# Minibinder variants against a bacterial carboxymuconolactone decarboxylase-like domain-containing protein

Target sequence: MSQPVHEFTLDALEWHPYVKPVDLATATPEQLSALKVTPSNTKVSAYVLVLANEAEALNERTPLFNDIMYSDGGLSRGGREIGALAASFVNHCIYCAAVHANRYIQLEKRPEVVDAIYKNGLDADLPDFEQALFNFGVDLTAHPDNVGVYQFYHLREIGLDDLEILDLIHSIAIFGWANRLMHTLGEPHRKE

Starting binder, 63 residues: GEPRRRRIAFARAFLAANGFTPAEIDAVLAKMDEEAFFADEDDEAHDEEVLNYLQNVVRKHNQ

Computed backbone of the complex, before any changes:
């Protein structure tokens, strides 16, 4: 039996849903369309299969998520992953933190940034650029009513332009949304 | 390793099936490799991220 995980880890995890995931064998045409599955690609996470119970919402979610996290011409992929990781640490989403911490390491080849976050949490001591992104993500997630001109100005001081700032905001916000779904619809487990 | 080879092969086939030319496919794969999409980890989350990225590439190509 796999065990649930209650602490932040860099281990690859499973996510076990509380809601019955859509069964691909009996999925409706609307669900299959929203899942974007083909005979050559049936690898779909349990999380997305749970979201497919509301196919219209999933159909809108997927292109938005893909554009926020993967579009060209704005904030780096690594910067967006820092945004996701900040939101996930504030919201204590163990699964999202593990995924996006490992993704950051793969993208940036700088495990020491992730190690500092995993060691000290929200009080992590990071290089100036990463610190600015992480702190903004923490503030925007934990205290959005306190994020104002000084925080925004600081992002500009470190060199972000308007598109990069918007990408950062969106990556933080989409993971605030994702973290809440992950927390309420299932829980992380160790791989067997 | 095997996860990397499988992901590269999947991405190539996916793009070909969606009307990308060989030159376009090579460019997308090179960018995906640069952005660590072909990591050699056996993890469903990475497989899903590869698919998500490819879907976005195809969507934008068709605009």
């Amino acid at each position: 039996m796999s065990q649930p995980v209650h602490e932040f880890t860099l281990d690859a995890l499973e996510w076990h849903p509380y809601v019955k995931p859509v069964d691909l064998a009996t999925a409706t045409p609307e669900q299959l369309s929203a899942l974007k599955v083909t005979p050559s690609n049936t690898k779909v996470s349990a999380y997305v299969l749970v979201l497919a119970n509301e196919a219209e919402a999933l159909n809108e979610r997927t292109p938005l998520f893909n554009d926020i996290m993967y579009s060209d011409g704005g904030l780096s992929r690594g910067g967006r992953e820092i945004g996701a990781l900040a939101a996930s640490f504030v919201n204590h989403c163990i699964y999202c933190a593990a995924v996006h911490a490992n993704r950051y390491i793969q993208l940036e080849k700088r495990p020491e940034v992730v190690d500092a976050i995993y060691k000290n949490g929200l009080d992590a001591d990071l290089p100036d650029f990463e610190q600015a992104l992480f702190n903004f993500g923490v503030d925007l997630t934990a205290h959005p009513d306190n994020v104002g001109v000084y925080q925004f100005y600081h992002l500009r001081e470190i060199g972000l332009d308007d598109l990069e700032i918007l990408d950062l905001i969106h990556s933080i916000a989409i993971f605030g949304w994702a973290n809440r779904l992950m927390h309420t619809l299932g829980e992380p487990h160790r791989k067997e | 390793g095997e996860p990397r080879r499988r992901r590269i092969a999947f991405a190539r086939a996916f793009l070909a099936a969606n009307g990308f030319t060989p030159a376009e496919i090579d460019a997308v794969l090179a960018k995906m490799d640069e952005e660590a999409f072909f990591a050699d980890e056996d993890d469903e989350a990475h497989d899903e991220e590869v698919l998500n990225y490819l879907q976005n590439v195809v969507r934008k190509h068709n605009q």

The site combined a helical surface of the target, including N66, D67, Y70, R77, R103 and Q106, with target loops carrying K36, N41, S45 and D72. The binder faced it mainly with helix 3, with further contacts from helix 1, helix 2 and the loop after helix 2.

All structures and outcomes here were computed, and none was tested experimentally. Each design was compared with its parent sequence, the best design up to that point. Residues belong to the binder unless identified as the target's.

## 1. E49Y and Y53F

Together, E49Y and Y53F in helix 3 were predicted to impair binding. E49 had formed a salt bridge with target R103, and both original residues had rested against target Y70. Neither new side chain could be placed reliably, so the loss of E49's charge was only a possible cause.

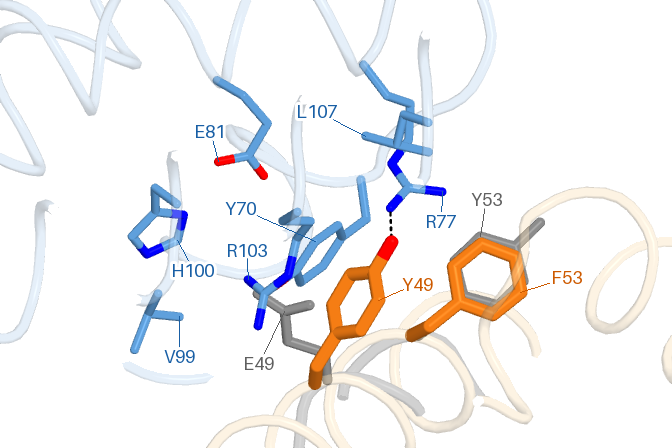
E49Y and Y53F near target Y70, E81 and R103, with old side chains in gray, new ones in orange and target residues in blue. Only one of the repeated predictions is pictured each time, with dashes for its possible hydrogen bonds; the text goes by what most predictions agree on, which may be fewer bonds.

## 2. F10L

With F10L in helix 1, predicted binding was essentially unchanged. The phenylalanine had lain against target N41, whereas the smaller leucine only grazed target S40 and N41. The ring's contact seemed to contribute little, and the starting binder remained the parent sequence.

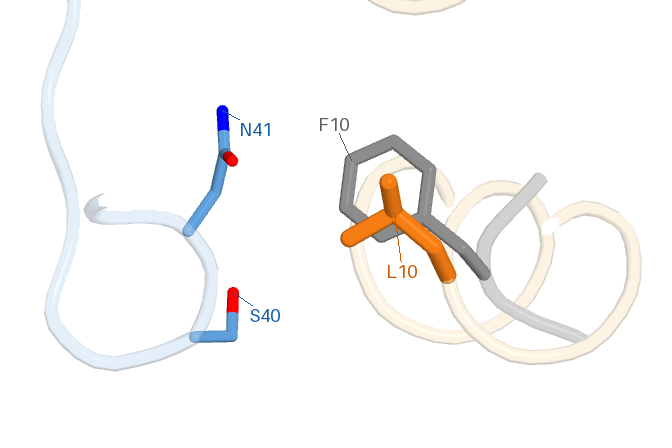
F10L beside target S40 and N41.

## 3. N56Y

N56Y in helix 3 was predicted to strengthen binding greatly and was carried forward. Asparagine had reached only target N66, while tyrosine spread across target N66, D67, Y70 and S71. Elsewhere, E49 gained a hydrogen bond to target Y70, R59 lost its salt bridge with target D67, and N52 stopped packing against target N66. The broad surface covered by the ring probably outweighed those losses.

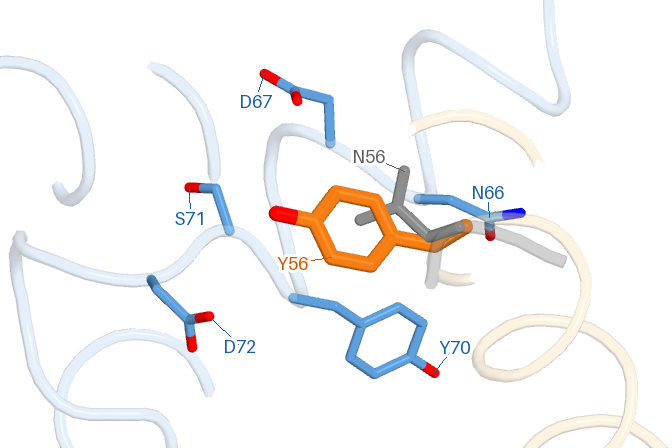
N56Y with target N66, D67, Y70 and S71.

## 4. A36G and Y56F

The design combining A36G in the loop with Y56F in helix 3 came out behind in the prediction. Phenylalanine kept the same target neighbors as tyrosine, but glycine lost alanine's backbone hydrogen bond to target R103 and most of its contact with target Q106. F37 also lost contact with target Y70. A more flexible loop could explain the result, although the missing tyrosine hydroxyl may also have mattered.

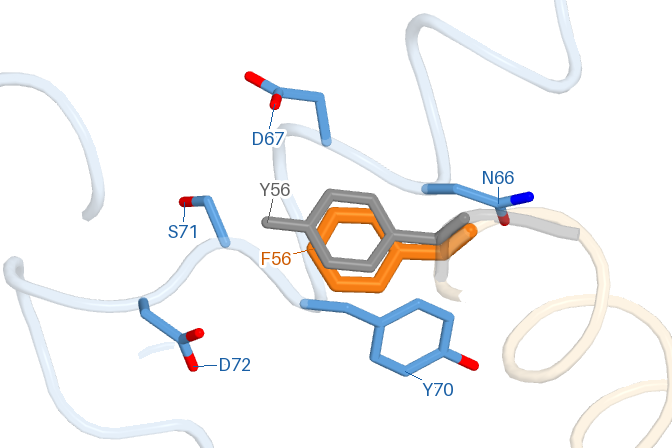
Y56F among target N66, D67, Y70 and S71.

## 5. L51E

L51E in helix 3 left predicted binding about the same and was not kept. Leucine had scarcely reached target N41, while glutamate lay against it and formed a hydrogen bond. The new bond may only have repaid the cost of drawing a charged group away from water.

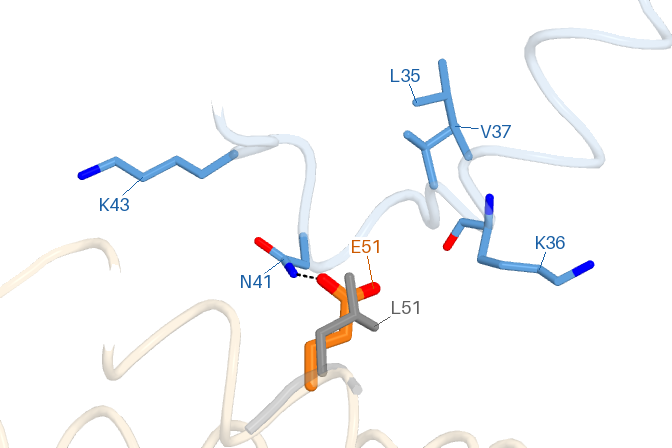
L51E near target K36, N41 and K43.

## 6. A36D and N52Y

A36D in the loop and N52Y in helix 3 were together predicted to weaken binding. Aspartate exchanged alanine's contacts with target R103 and Q106 for a salt bridge with target K109. Tyrosine kept the backbone hydrogen bond to target N66 and reached target R61, T62 and F65, but left target Y70, as did F37. The new contacts apparently did not make up for those given away.

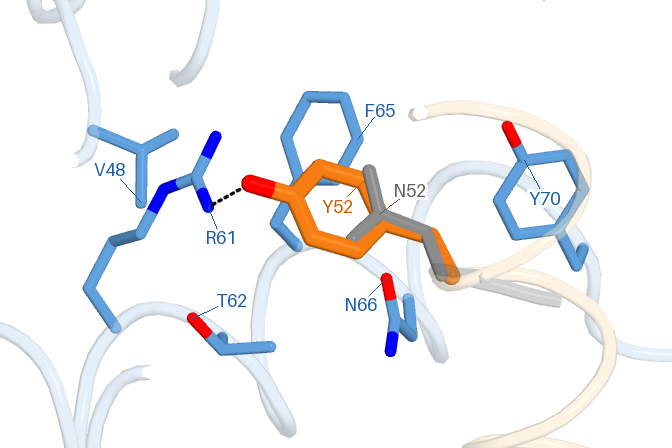
N52Y with target R61, T62, F65, N66 and Y70.

## 7. A45L and Q55V

With A45L and Q55V, both in helix 3, predicted binding was reduced. Position 45 still met target V99 and position 55 still met target K36, while D47 gained contact with target K43 and F37 lost it with target R77. These shifts offered no clear explanation. Leucine's bulk or valine's low preference for helices might have contributed.

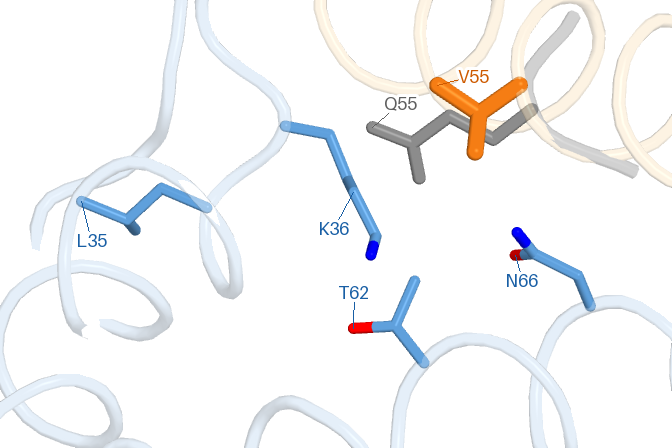
Q55V near target L35, K36, T62 and N66.

## 8. E41D and E48Q

E41D in the loop and E48Q in helix 3 were jointly predicted to improve binding, and both entered the parent sequence. The shorter aspartate formed a hydrogen bond with target Q106, which E41 had only brushed. Q48 kept the contacts with target S45, added a hydrogen bond to that residue's backbone and reached target V48.

Unlike glutamate, glutamine can donate hydrogen bonds, which may suit this target loop. Other hydrogen bonds came and went across the interface, however, and neither mutation could be credited alone.

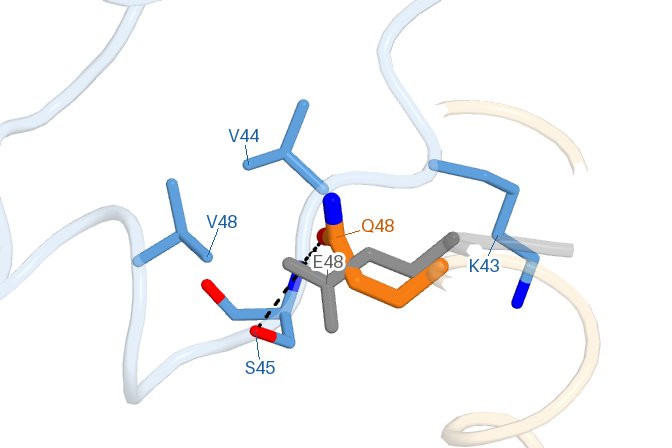
E48Q beside target V44, S45 and V48.

## 9. R59V

R59V, late in helix 3, came out level in the prediction and was not adopted. Arginine had leaned on target P63, whereas valine made no lasting contact with the target. The arginine's salt bridge had already gone in design 3, and its remaining contact appeared dispensable.

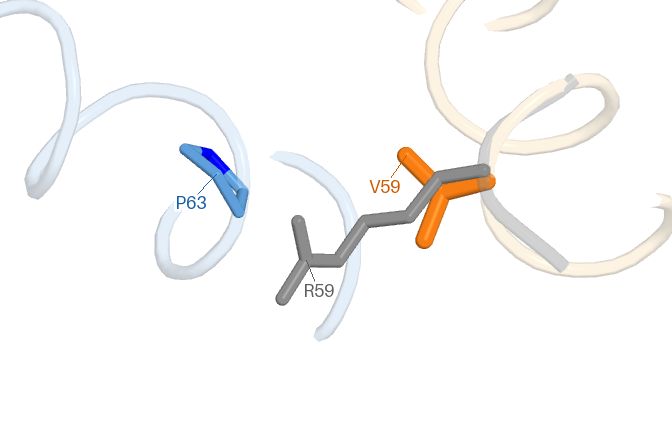
R59V and target P63.

## 10. E35Q and A36K

E35Q at the end of helix 2, paired with A36K in the loop, was predicted to impair binding. Neutral glutamine lost the salt bridge with target R77. Lysine preserved alanine's contacts with target R103 and Q106, though D41 lost its hydrogen bond to the latter. Both mutations made the binder more positive beside the target's arginines, a plausible reason for the result.

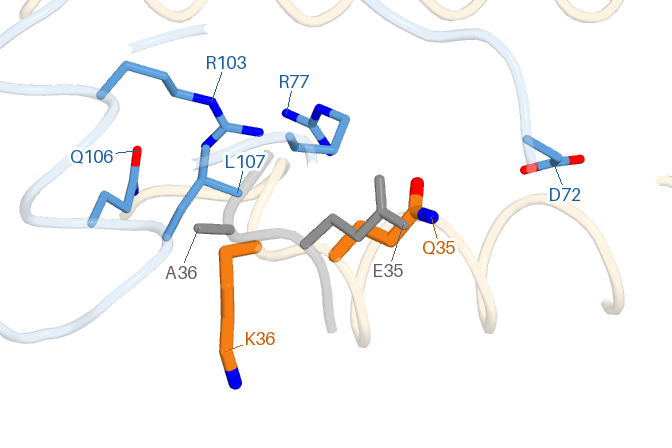
E35Q and A36K near target R77, R103 and Q106.

## 11. D41T and L51V

After D41T in the loop and L51V in helix 3, predicted binding was about unchanged, so the parent sequence stayed. Threonine lost the hydrogen bond to target Q106. Valine gave up leucine's contact with target V44 and only skimmed target N41 and K43. Neither lost contact seemed essential, although new contacts from E35 to target R77 and R103 may have compensated.

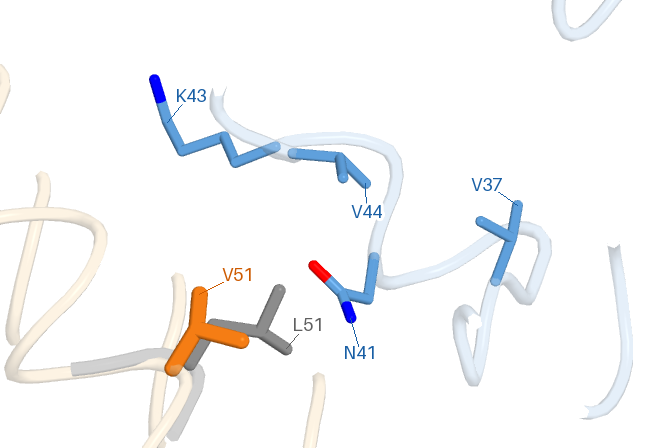
L51V with target N41, K43 and V44.

## 12. Y56N

Y56N, which restored the starting residue in helix 3, was predicted to weaken binding. Asparagine kept contact with target N66 but no longer covered target D67, Y70 or S71, and N52 also parted from target Y70. As in design 3, this single mutation pointed to the value of a large ring here.

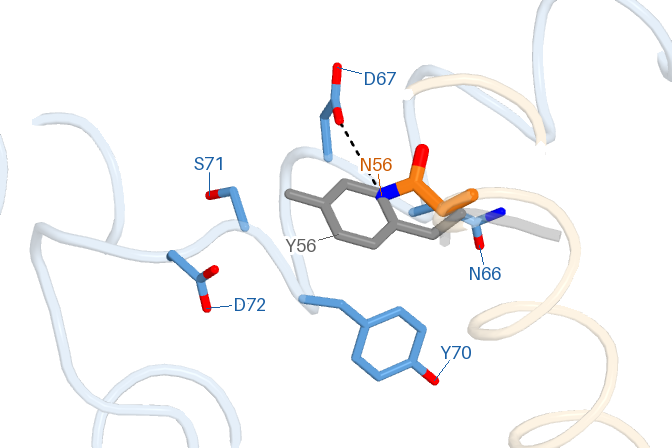
Y56N beside target N66, D67, Y70 and S71.

## 13. Q55A

Q55A in helix 3 made no appreciable difference to predicted binding and was not retained. Alanine still touched target K36 but lost glutamine's hydrogen bond to the backbone of target L35. That bond appeared optional, at least with a small, helix-favoring replacement.

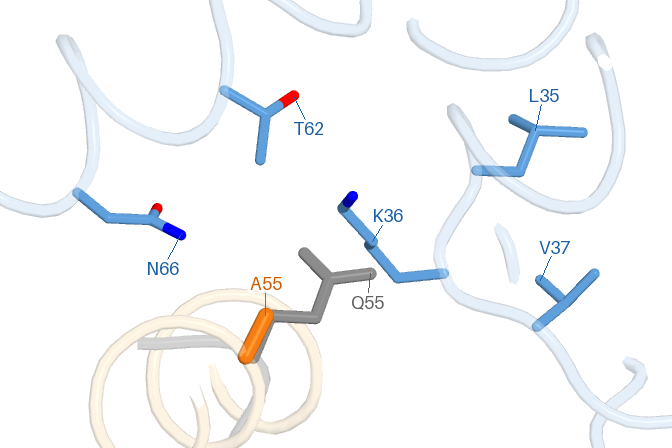
Q55A near target L35, K36 and N66.

## 14. N52S and Q55Y

The helix 3 pair N52S and Q55Y came out behind in the prediction. Serine kept the backbone hydrogen bond to target N66 and added one from its side chain, but lost contact with target Y70. Tyrosine met target K36 without bonding to target L35, and Q48 lost a hydrogen bond to target S45. Design 13 had tolerated the same losses at target Y70 and L35, so those alone were unlikely to be the cause.

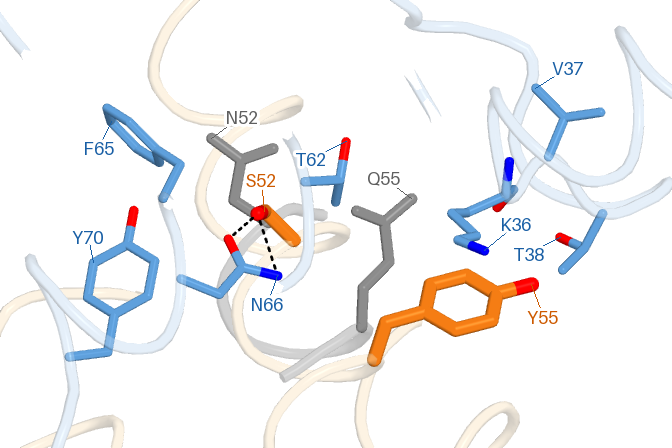
N52S and Q55Y with target K36, N66 and Y70.

## 15. F14Y and H46L

F14Y in helix 1 with H46L in helix 3 came out ahead in the prediction, and both were carried forward. Phenylalanine had hardly reached target K36, whereas tyrosine hydrogen-bonded to its backbone and rested against target T38. Leucine settled against target R103, where histidine had made only glancing contact.

E35, E49 and Q55 also gained hydrogen bonds, to target R103, Y70 and N66 respectively. The added hydroxyl and a nonpolar partner for the arginine's long side chain could both have helped, but their effects were not separated.

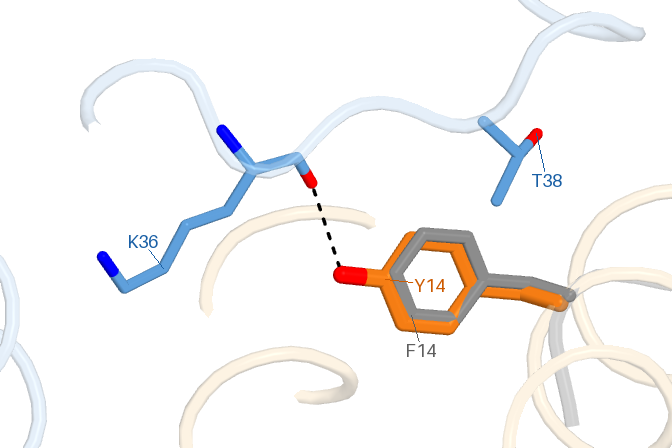
F14Y beside target K36 and T38.

## 16. E35M and E49L

With E35M in helix 2 and E49L in helix 3, predicted binding was reduced. Methionine stayed against target R77 and leucine against target R103, but both salt bridges disappeared, along with E49's hydrogen bond to target Y70. Nonpolar contact seemed a poor substitute for charge pairing at one or both positions, even though it removed an acid from near target E81.

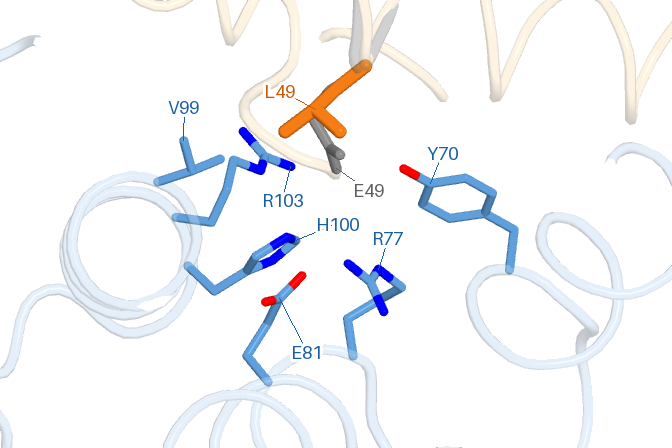
E49L among target Y70, E81 and R103.

## The resulting binder

Design 15 was the best overall, with predicted binding far stronger than that of the start. It carried F14Y, E41D, H46L, E48Q and N56Y, and its interface was modelled with confidence.

Final sequence: GEPRRRRIAFARAYLAANGFTPAEIDAVLAKMDEEAFFADDDDEALDQEVLNYLQYVVRKHNQ

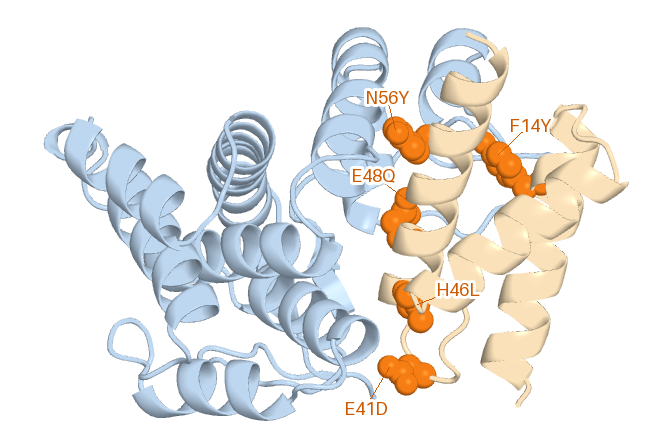
The final complex, with the target in pale blue, the binder in pale orange and side chains that differ from the start as orange spheres.

## What the target wants from a binder

The predictions most clearly favored tyrosine at binder position 56, lying across target N66, D67, Y70 and S71. From paired mutations, they also favored glutamates at 35 and 49 opposite target R77 and R103, alanine at 36 beside target Q106, and asparagine at 52 near target N66 and Y70.

Further predicted gains came in pairs. Tyrosine at 14, bonding to the backbone of target K36, went with nonpolar leucine at 46 against target R103. Glutamine at 48, bonding to target S45, went with aspartate at 41, though threonine was also tolerated there. Positions 10, 51 and 59 accepted the replacements tried, and 55 accepted alanine.

The predictions argued against shrinking 56 to asparagine and, less directly, against removing acids or adding positive charge near the target's arginines. Designs with glycine, aspartate or lysine at 36, leucine at 45, or valine or tyrosine at 55 also fell behind, always alongside another mutation. Overall, the predictions favored preserving the packing and charge pairing around target Y70, R77 and R103 over adding contacts at their expense.